# Side-chain swaps in a minibinder against a Yoonia DjlA domain protein

The target was the co-chaperone DjlA N-terminal domain-containing protein from Yoonia.

Target sequence: MIRRIASFLGFDPEKPLRKKAAARVLSAMCHVGKCDGIIAAAEVALISDTIQRLTGRSFAPTEIMQMADQTRPNLEPQDYIAFGTGLRAEEKAVMIHGVLSIAISSGRIFPAEYVFVTTLAHGLGMHGTDFRRMLGLAIADMNARGA

Starting minibinder: SESEEKQKKLLKELEKLDKEIDKYYEQGNKEKYEKALEEFKKVLGKMAKISGIEYTELFDALFKFFDPI

Folding the sequences together gives this model.
């Protein structure tokens, strides 16, 4: 089964991601959402919609708020690696896709978001082509929401 | 919508350019590799404009950070 069919043409795999993987995607999205401070209600709604679309798993706003409350500032290098430990390559790609979607959601990327995204991508072992694909997909997703 | 259709076309162009980038990298053809990367960036810029995203220095740095060259 070729991974590229599901990941590049948008997201809607035949199966939802494993619960463990989706929870880690949620954690990463909450981290980037908190880069500029407290997650607003509009951002919680965006995270909820995005994670359902990308992973096929649903999280209530209260679950997202609880995850955001548990996120720690000032992560160490091993924390970034831990986001991807035990994940498949496609699950790591979904994580970067979701994180990028949140990071660009305001119409520009801020320095703290840039640092989080680049550090996470390195911790996942993601370089080059896969990152470029996820960036393109995240940009396209914004246009679909803007309709 | 018109803007959704534009994005679909641009995403297909990105997919084509992504395959060219991989091909030229494997061939060791640095000149064509760099040219394909520049075209990829240009298409990303068009997509960002349609989506209302500022293509700032930080955005450009994000793209270049993962460039293997």
């Amino acid at each position: 089964m070729i991974r590229r069919i599901a990941s590049f043409l948008g997201f809607d795999p035949e199966k939802p991601l494993r619960k463990k993987a989706a929870a880690r995607v949620l954690s990463a999205m909450c981290h980037v959402g908190k880069c500029d401070g407290i997650i607003a209600a509009a951002e919680v709604a965006l995270i909820s919609d995005t994670i359902q679309r990308l992973t096929g798993r649903s999280f209530a706003p209260t679950e997202i708020m609880q995850m955001a409350d548990q996120t720690r500032p000032n992560l160490e290098p091993q924390d970034y690696i831990a986001f991807g430990t035990g994940l498949r390559a496609e699950e790591k790609a979904v994580m970067i896709h979701g994180v990028l979607s949140i990071a660009i959601s305001s119409g520009r990327i801020f320095p703290a978001e840039y640092v989080f995204v680049t550090t996470l991508a390195h911790g996942l072992g993601m370089h080059g082509t896969d990152f470029r694909r996820m960036l393109g997909l995240a940009i396209a997703d914004m246009n679909a929401r803007g309709a | 919508s018109e803007s959704e259709e534009k994005q679909k076309k641009l995403l297909k162009e990105l997919e084509k350019l992504d395959k060219e980038i991989d091909k030229y990298y494997e061939q060791g053809n640095k000149e064509k590799y760099e040219k394909a990367l520049e075209e990829f960036k240009k298409v990303l810029g068009k997509m960002a404009k349609i989506s209302g995203i500022e293509y700032t220095e930080l955005f450009d740095a994000l793209f270049k950070f993962f460039d293997p060259i």

Every structure and binding effect described here came from computation, and none was measured.

## Design 1: L14F

Binder Leu14, in helix 1, originally rested against target Phe8. Swapping it for phenylalanine gave a far better predicted binder, which became the incumbent. The ring lay across target Arg133, Gly136 and Leu137, and binder Glu15 gained a salt bridge to target Arg4. Glycine leaves a hollow on a helix surface, and the broad ring probably covered it better than leucine could.

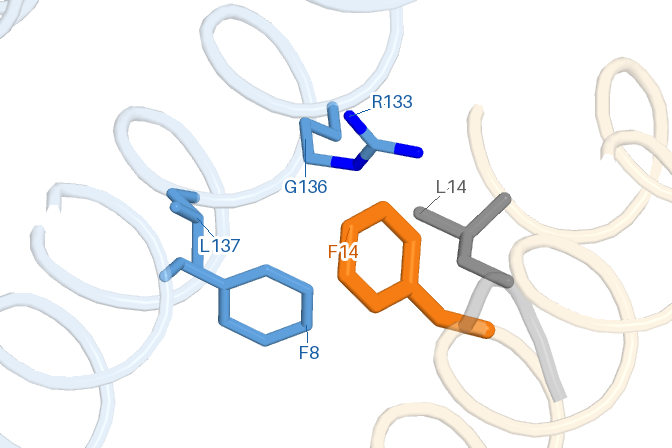
L14F with target Phe8, Arg133, Gly136 and Leu137, showing the old side chain in gray, the new in orange and the target residues in blue. Dashes in these pictures mark polar contacts in a single prediction; the text follows the consensus of the predictions, so the two can differ.

## Design 2: F14Q, D18N and F59M

In the incumbent, Phe14 covered target Gly136, Asp18 formed salt bridges with target Arg132 and Arg133, and Phe59 of helix 3 met target Ile109 and Ile139. With all three swapped, predicted affinity hardly moved, and the incumbent stayed. Binder Gln14 and Met59 only grazed the target, while Asn18 hydrogen-bonded to target Arg132 and touched Thr129. New contacts from binder Gln7 and Leu11 may have compensated; in this combination, the ring at 14 was dispensable.

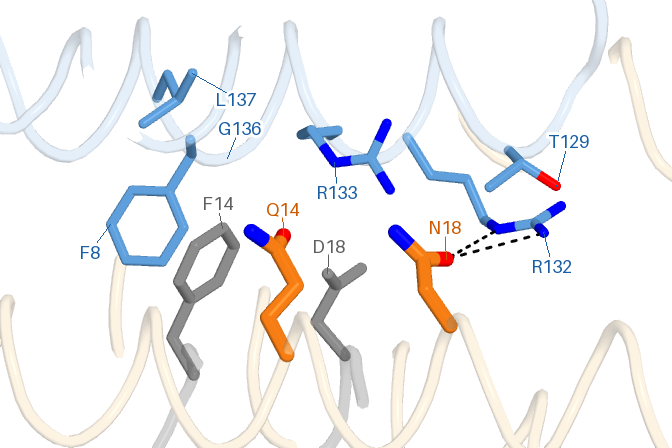
D18N and F14Q near target Thr129, Arg132, Arg133 and Gly136.

## Design 3: Q7K, E54Y and F59L

Binder Gln7, in helix 1, hydrogen-bonded to the backbone of target Asn143, loop residue Glu54 paired with target Arg108, and Phe59 touched two target isoleucines. The combined swaps were computed to be unfavorable. Binder Lys7 and Tyr54 preserved the hydrogen bonds to the target backbone, but the salt bridge disappeared and Leu59 found no lasting contact. Either loss could have been responsible.

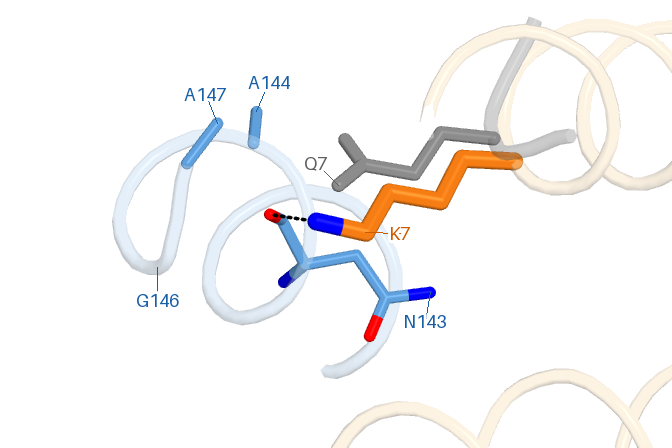
Q7K beside target Asn143, Ala144 and Ala147.

## Design 4: F14L, L44E and F65W

Binder Phe14 lay over target Gly136, Leu44 of helix 2 against target Leu135 and Ile139, and loop residue Phe65 against target Thr118, His122 and Phe131. Predicted affinity fell sharply, and the binder could not be placed reliably. Putting a carboxylate against nonpolar side chains was a plausible cause, although this design also undid the swap from Design 1.

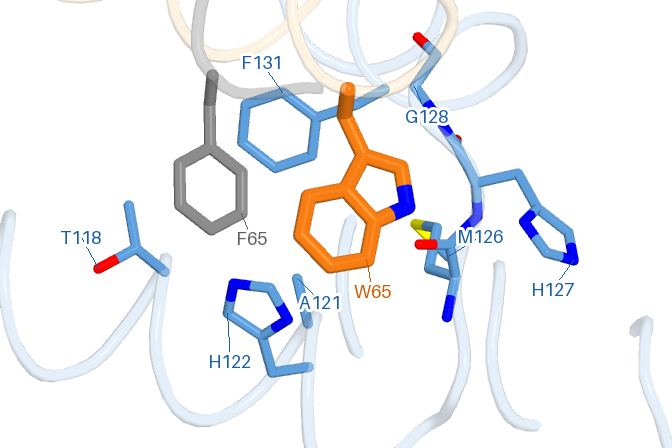
F65W overlaid on the incumbent's pose, near target Thr118, His122 and Phe131.

## Design 5: Q7E, E54L and F66Y

Binder Gln7 and Glu54 engaged target Asn143 and Arg108, respectively, while loop residue Phe66 nestled among target Ala121, His122, His127, Gly128 and Phe131. The result was a poorer predicted binder. Its Glu7 bonded to the backbone of target Ala144, Leu54 could not form the salt bridge, and Tyr66 merely brushed target His122 and Gly128. The added hydroxyl may have fitted badly, but its effect was not isolated.

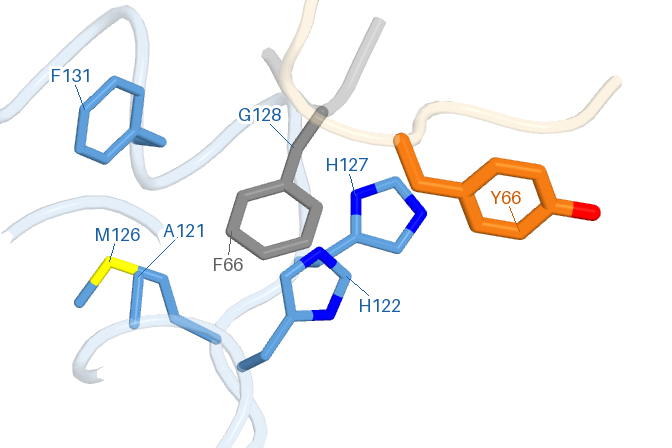
F66Y among target Ala121, His122, Gly128 and Phe131.

## Design 6: E15T, D18K and F66M

On binder helix 1, Glu15 paired with target Arg4, and Asp18 with target Arg132 and Arg133; binder Phe66 sat by target Phe131. These swaps were predicted to destabilize the complex severely, and no dependable binding geometry emerged. Removing two acids and bringing lysine toward arginines probably spoiled the charge match, perhaps compounded by losing the ring.

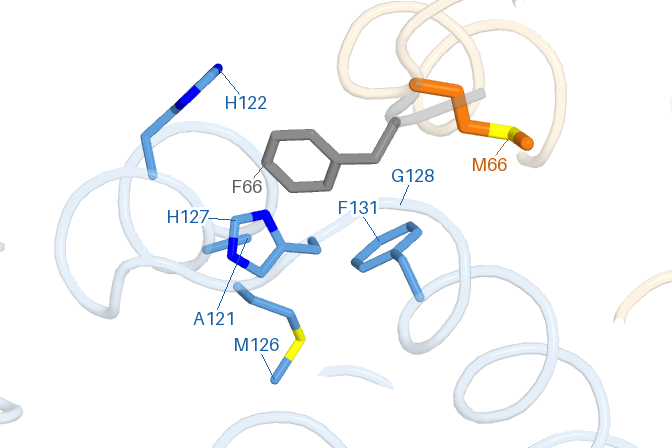
F66M overlaid on the incumbent's pose, near target Ala121, His122 and Phe131.

## Design 7: L11Y, F14E and I53Q

Binder Leu11, in helix 1, touched target Met1 and Arg4, and Phe14 covered target Gly136. In the binder's loop, Ile53 tucked against target Ile104, Gly107, Ile139 and Met142. The swaps were computed to be highly unfavorable, leaving the binding arrangement uncertain. Two hydrophobic contact residues had become polar, and the cost of stripping water from them may have gone unrepaid.

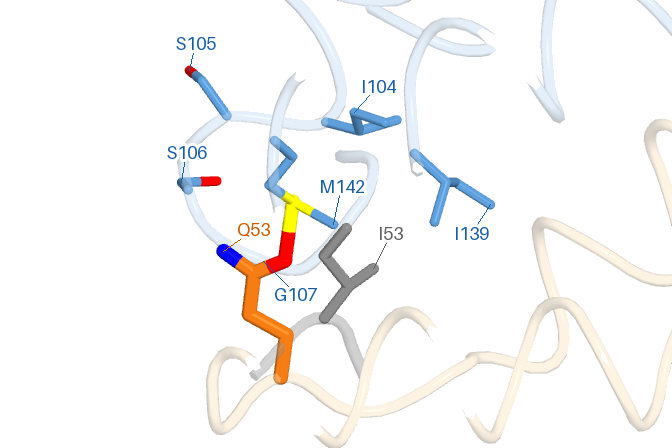
I53Q with target Ile104, Gly107, Ile139 and Met142.

## Design 8: L62S

Leu62, on binder helix 3, contacted target Tyr114 and Phe131. Serine left predicted affinity essentially unchanged and was not adopted. It still reached target Phe131, while neighboring contacts shifted, with binder Leu58 gaining target Ile109 and binder Phe59 gaining target Leu135. That rearrangement may have offset the lost bulk.

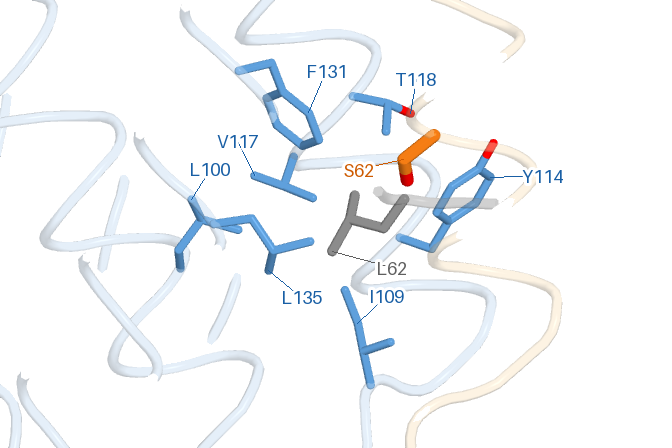
L62S facing target Ile109, Tyr114, Phe131 and Leu135.

## Design 9: A48F

The methyl group of Ala48, on binder helix 2, met target Ile139. Phenylalanine here made a much poorer predicted binder. The ring reached both Leu135 and Ile139 of the target, but binder Leu58 lost target Tyr114 and binder Phe59 lost target Ile139. The likely problem was crowding that disturbed helix 3.

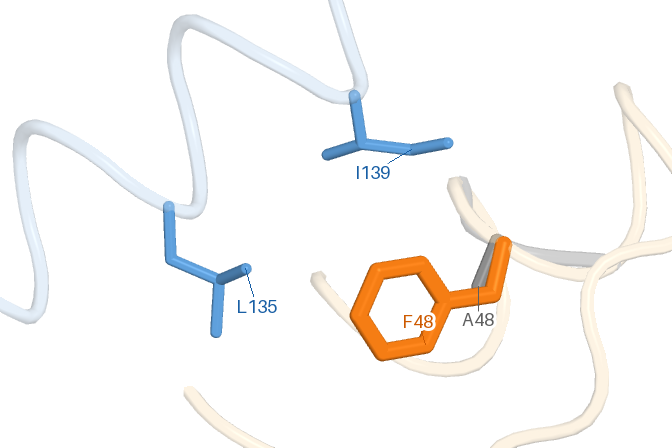
A48F against target Leu135 and Ile139.

## Design 10: D22K, E54M and F65Y

Binder Asp22, in helix 1, bridged target Arg132 and Arg133, Glu54 paired with target Arg108, and Phe65 leaned on target Thr118, His122 and Phe131. Predicted affinity fell steeply. The salt bridges from both positions vanished, binder Asp18 lost its bridge to target Arg132, and Tyr65 made only glancing contacts. Weaker charge pairing probably contributed, alongside the looser ring.

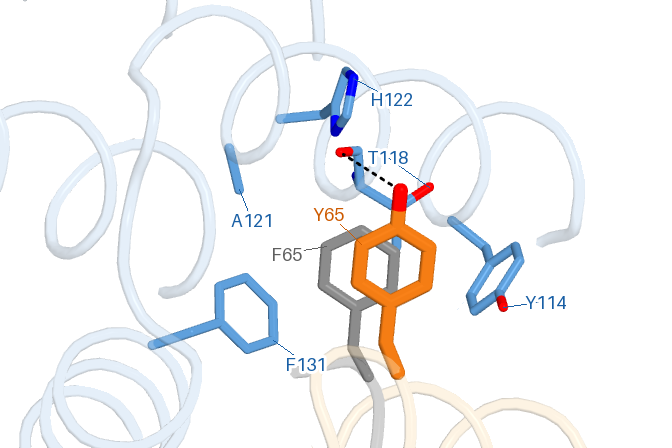
F65Y near target Tyr114, Thr118 and His122.

## Design 11: L62F

The incumbent's Leu62 still lay against target Tyr114 and Phe131. Enlarging it was computed to be roughly neutral, so leucine remained. Phenylalanine kept both partners and added target Ile109, Val117, Thr118 and Leu135. The contacts did not explain why this wider reach brought no benefit.

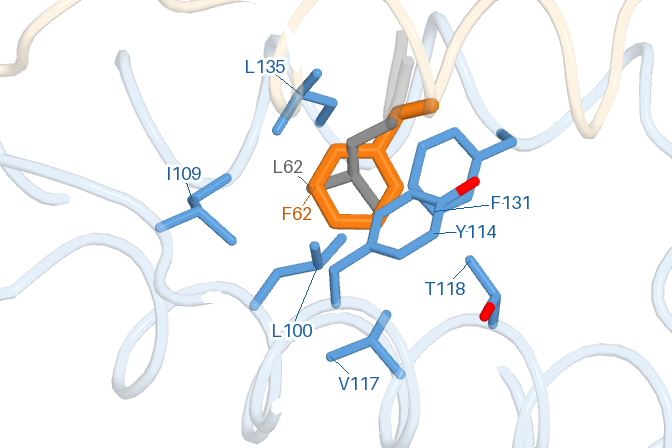
L62F among target Ile109, Tyr114, Val117, Phe131 and Leu135.

## Design 12: Q7T, L44M and F59M

Binder Gln7 bonded to target Asn143, while binder Leu44 and Phe59 shared the target patch of Ile109, Leu135 and Ile139. Together the swaps were predicted to destabilize the complex greatly. Binder Thr7 lost the hydrogen bond, Met44 traded target Ile139 for Gly136, and Met59 retained both isoleucines. These modest changes did not readily account for so large a drop.

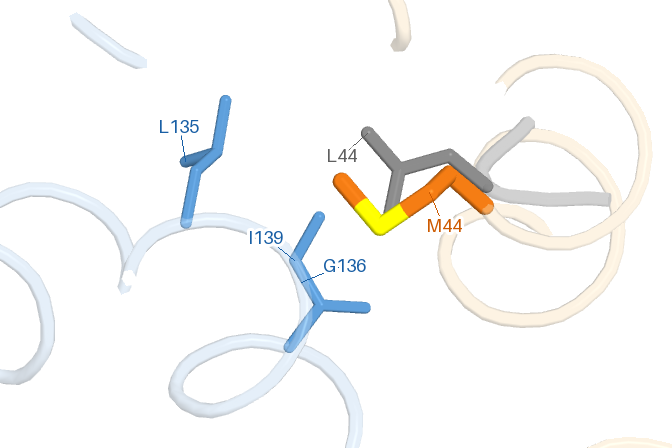
L44M beside target Leu135, Gly136 and Ile139.

## Design 13: S3K, Q7F and F63I

On binder helix 1, Ser3 had no persistent partner and Gln7 bonded to target Asn143; on helix 3, Phe63 skimmed target Arg132 and Leu135. Predicted affinity rose greatly, and all three swaps joined L14F in the new incumbent.

Binder Phe7 spread over target Ile139, Ala140 and Asn143, Ile63 made a backbone hydrogen bond with target Arg132, and Lys3 remained unengaged. Target Arg132 also changed partners, leaving binder Ile21 and its salt bridges with Asp18 and Asp22 for binder Leu37 and Lys41. Added nonpolar burial at position 7 or the resettled arginine could explain the gain, but no swap was tested alone.

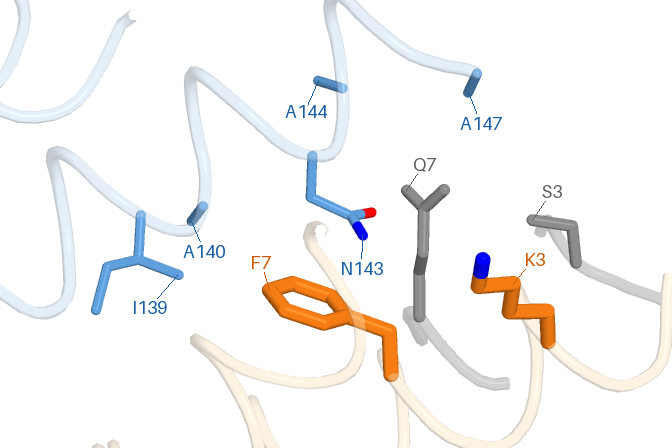
Q7F and S3K with target Ile139, Ala140 and Asn143.

## Design 14: I50V, T56D and L62S

Binder Ile50, in helix 2, and Thr56, in the loop, lightly touched target Asn143 and Arg108, respectively. Binder Leu62 now contacted target Ile109, Tyr114, Phe131 and Leu135. This design was a poorer predicted binder than the new incumbent. Its Val50 had no regular partner, Asp56 and Ser62 only grazed the target, and Glu54 lost its salt bridge. Since L62S alone had been neutral, either leucine mattered more in this background or the accompanying swaps did the harm.

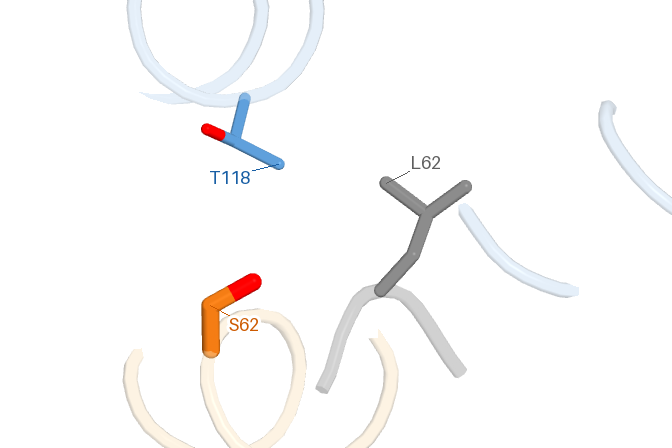
L62S near target Thr118, with the old binder overlaid on the new pose.

## Design 15: L44I, L62F and D67G

Binder Leu44 now touched target Arg132, with which binder loop residue Asp67 formed a salt bridge, and Leu62 faced the patch around target Phe131. Predicted affinity held about level, and the incumbent was retained. Binder Gly67 gave up the bridge, while Ile44 added target Leu135 and Phe62 added target Leu100, Val117 and Thr118. Binder Phe65 also took over some contacts from Phe66. Gains and losses may have canceled.

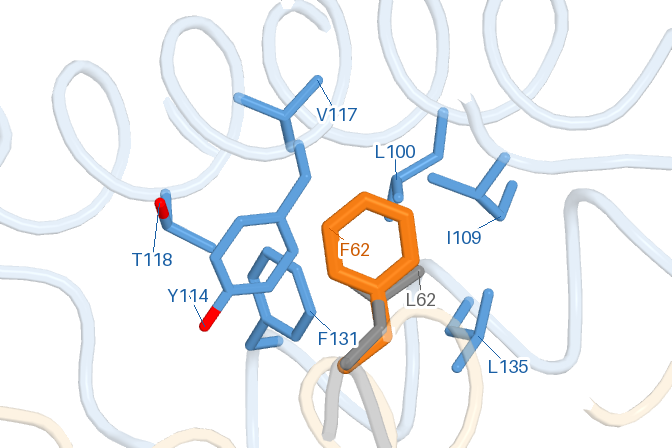
L62F with target Leu100, Val117, Thr118 and Phe131.

## Design 16: M47W, S51A and A61V

On binder helix 2, Met47 lay against target Gly136 and Ser51 hydrogen-bonded to target Asn143; on helix 3, Ala61 met target Tyr114. The trio was computed to be strongly unfavorable. Binder Val61 kept its partner, and Trp47 and Ala51 both made backbone hydrogen bonds with target Asn143. However, binder Phe7 lost that asparagine and Lys41 lost target Arg132. The bulky indole may have displaced useful contacts.

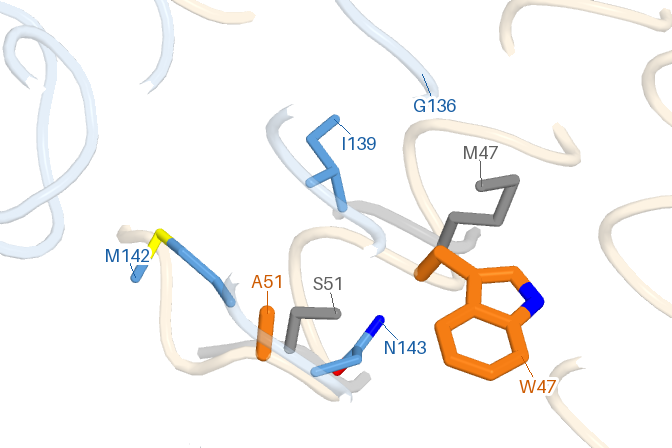
S51A and M47W near target Gly136, Ile139 and Asn143.

## Design 17: K41D

Lys41, on binder helix 2, lay against target Arg132, putting two positive charges close together. With aspartate there, predicted affinity fell drastically, and no trustworthy complex was obtained. Charge alone would have suggested the opposite. Perhaps lysine's long hydrocarbon stem supported the arginine in a way that short aspartate could not.

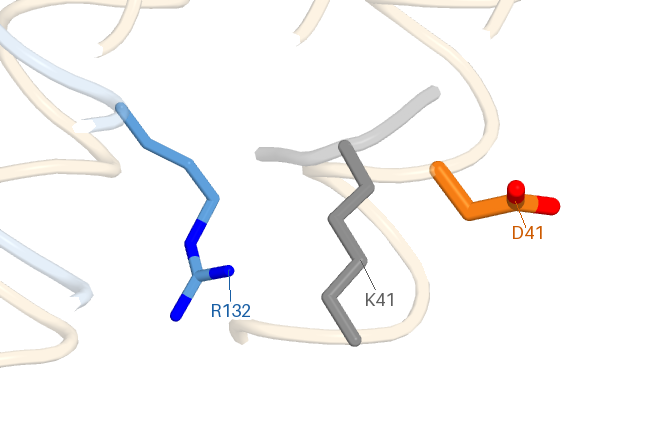
K41D overlaid on the incumbent's pose, beside target Arg132.

## Design 18: K19E

Lys19, on binder helix 1, had no sustained contact with the target. Reversing its charge was computed to be about neutral, and the swap was not kept. Glutamate found no partner either, which probably explained the indifference.

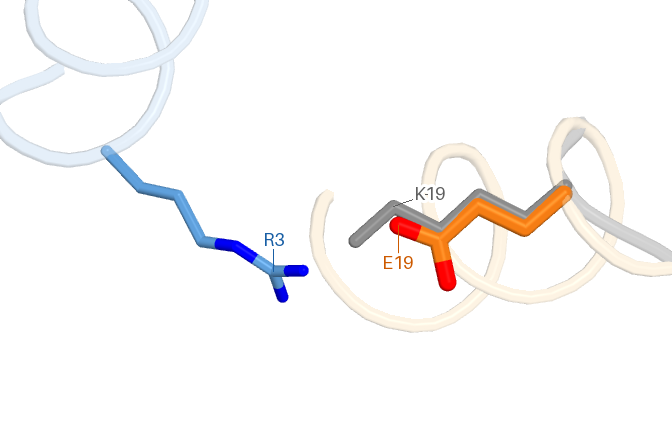
K19E with target Arg3.

## The final design: S3K, Q7F, L14F and F63I

Design 13 was the best overall, and a far better predicted binder than the start, with a confidently modeled interface.

Final sequence: SEKEEKFKKLLKEFEKLDKEIDKYYEQGNKEKYEKALEEFKKVLGKMAKISGIEYTELFDALIKFFDPI

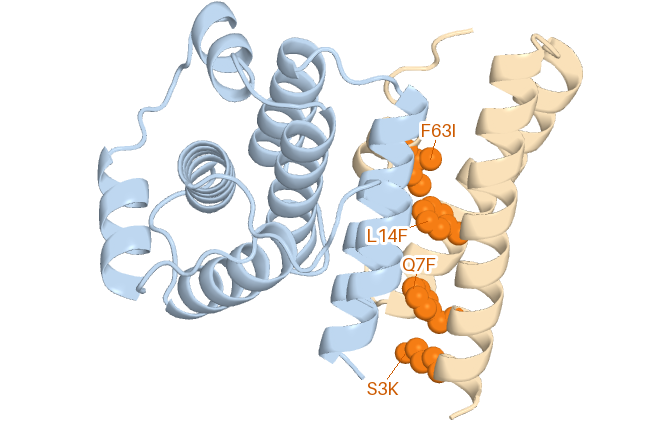
The whole final complex, with the target in pale blue, the binder in pale orange and the side chains that differ from the start as orange spheres.

## What the predictions favored

On binder helix 1, the predictions favored aromatic rings over the target helix running from Arg133 to Asn143. Phe14 had the clearest support, whereas Phe7 arrived with other swaps. Acids at binder positions 15, 18, 22 and 54 suited target Arg4, Arg133 and Arg108, although neutral Asn18 was tolerated in one combination.

Hydrophobic side chains carried much of the remaining modeled interface: binder Ile53 against target Ile104 and Met142, binder Leu58 and Phe59 around target Ile109, and binder Phe65 and Phe66 around target Phe131. Binder position 48 did better small, position 41 did better with lysine than aspartate, and extra bulk at 62 earned nothing.

The clearest swaps to avoid were A48F and K41D. Combined swaps also argued, less directly, against lysine at 18 or 22, polar residues at 44 or 53, tyrosine at 65 or 66, and removing the acid at 54.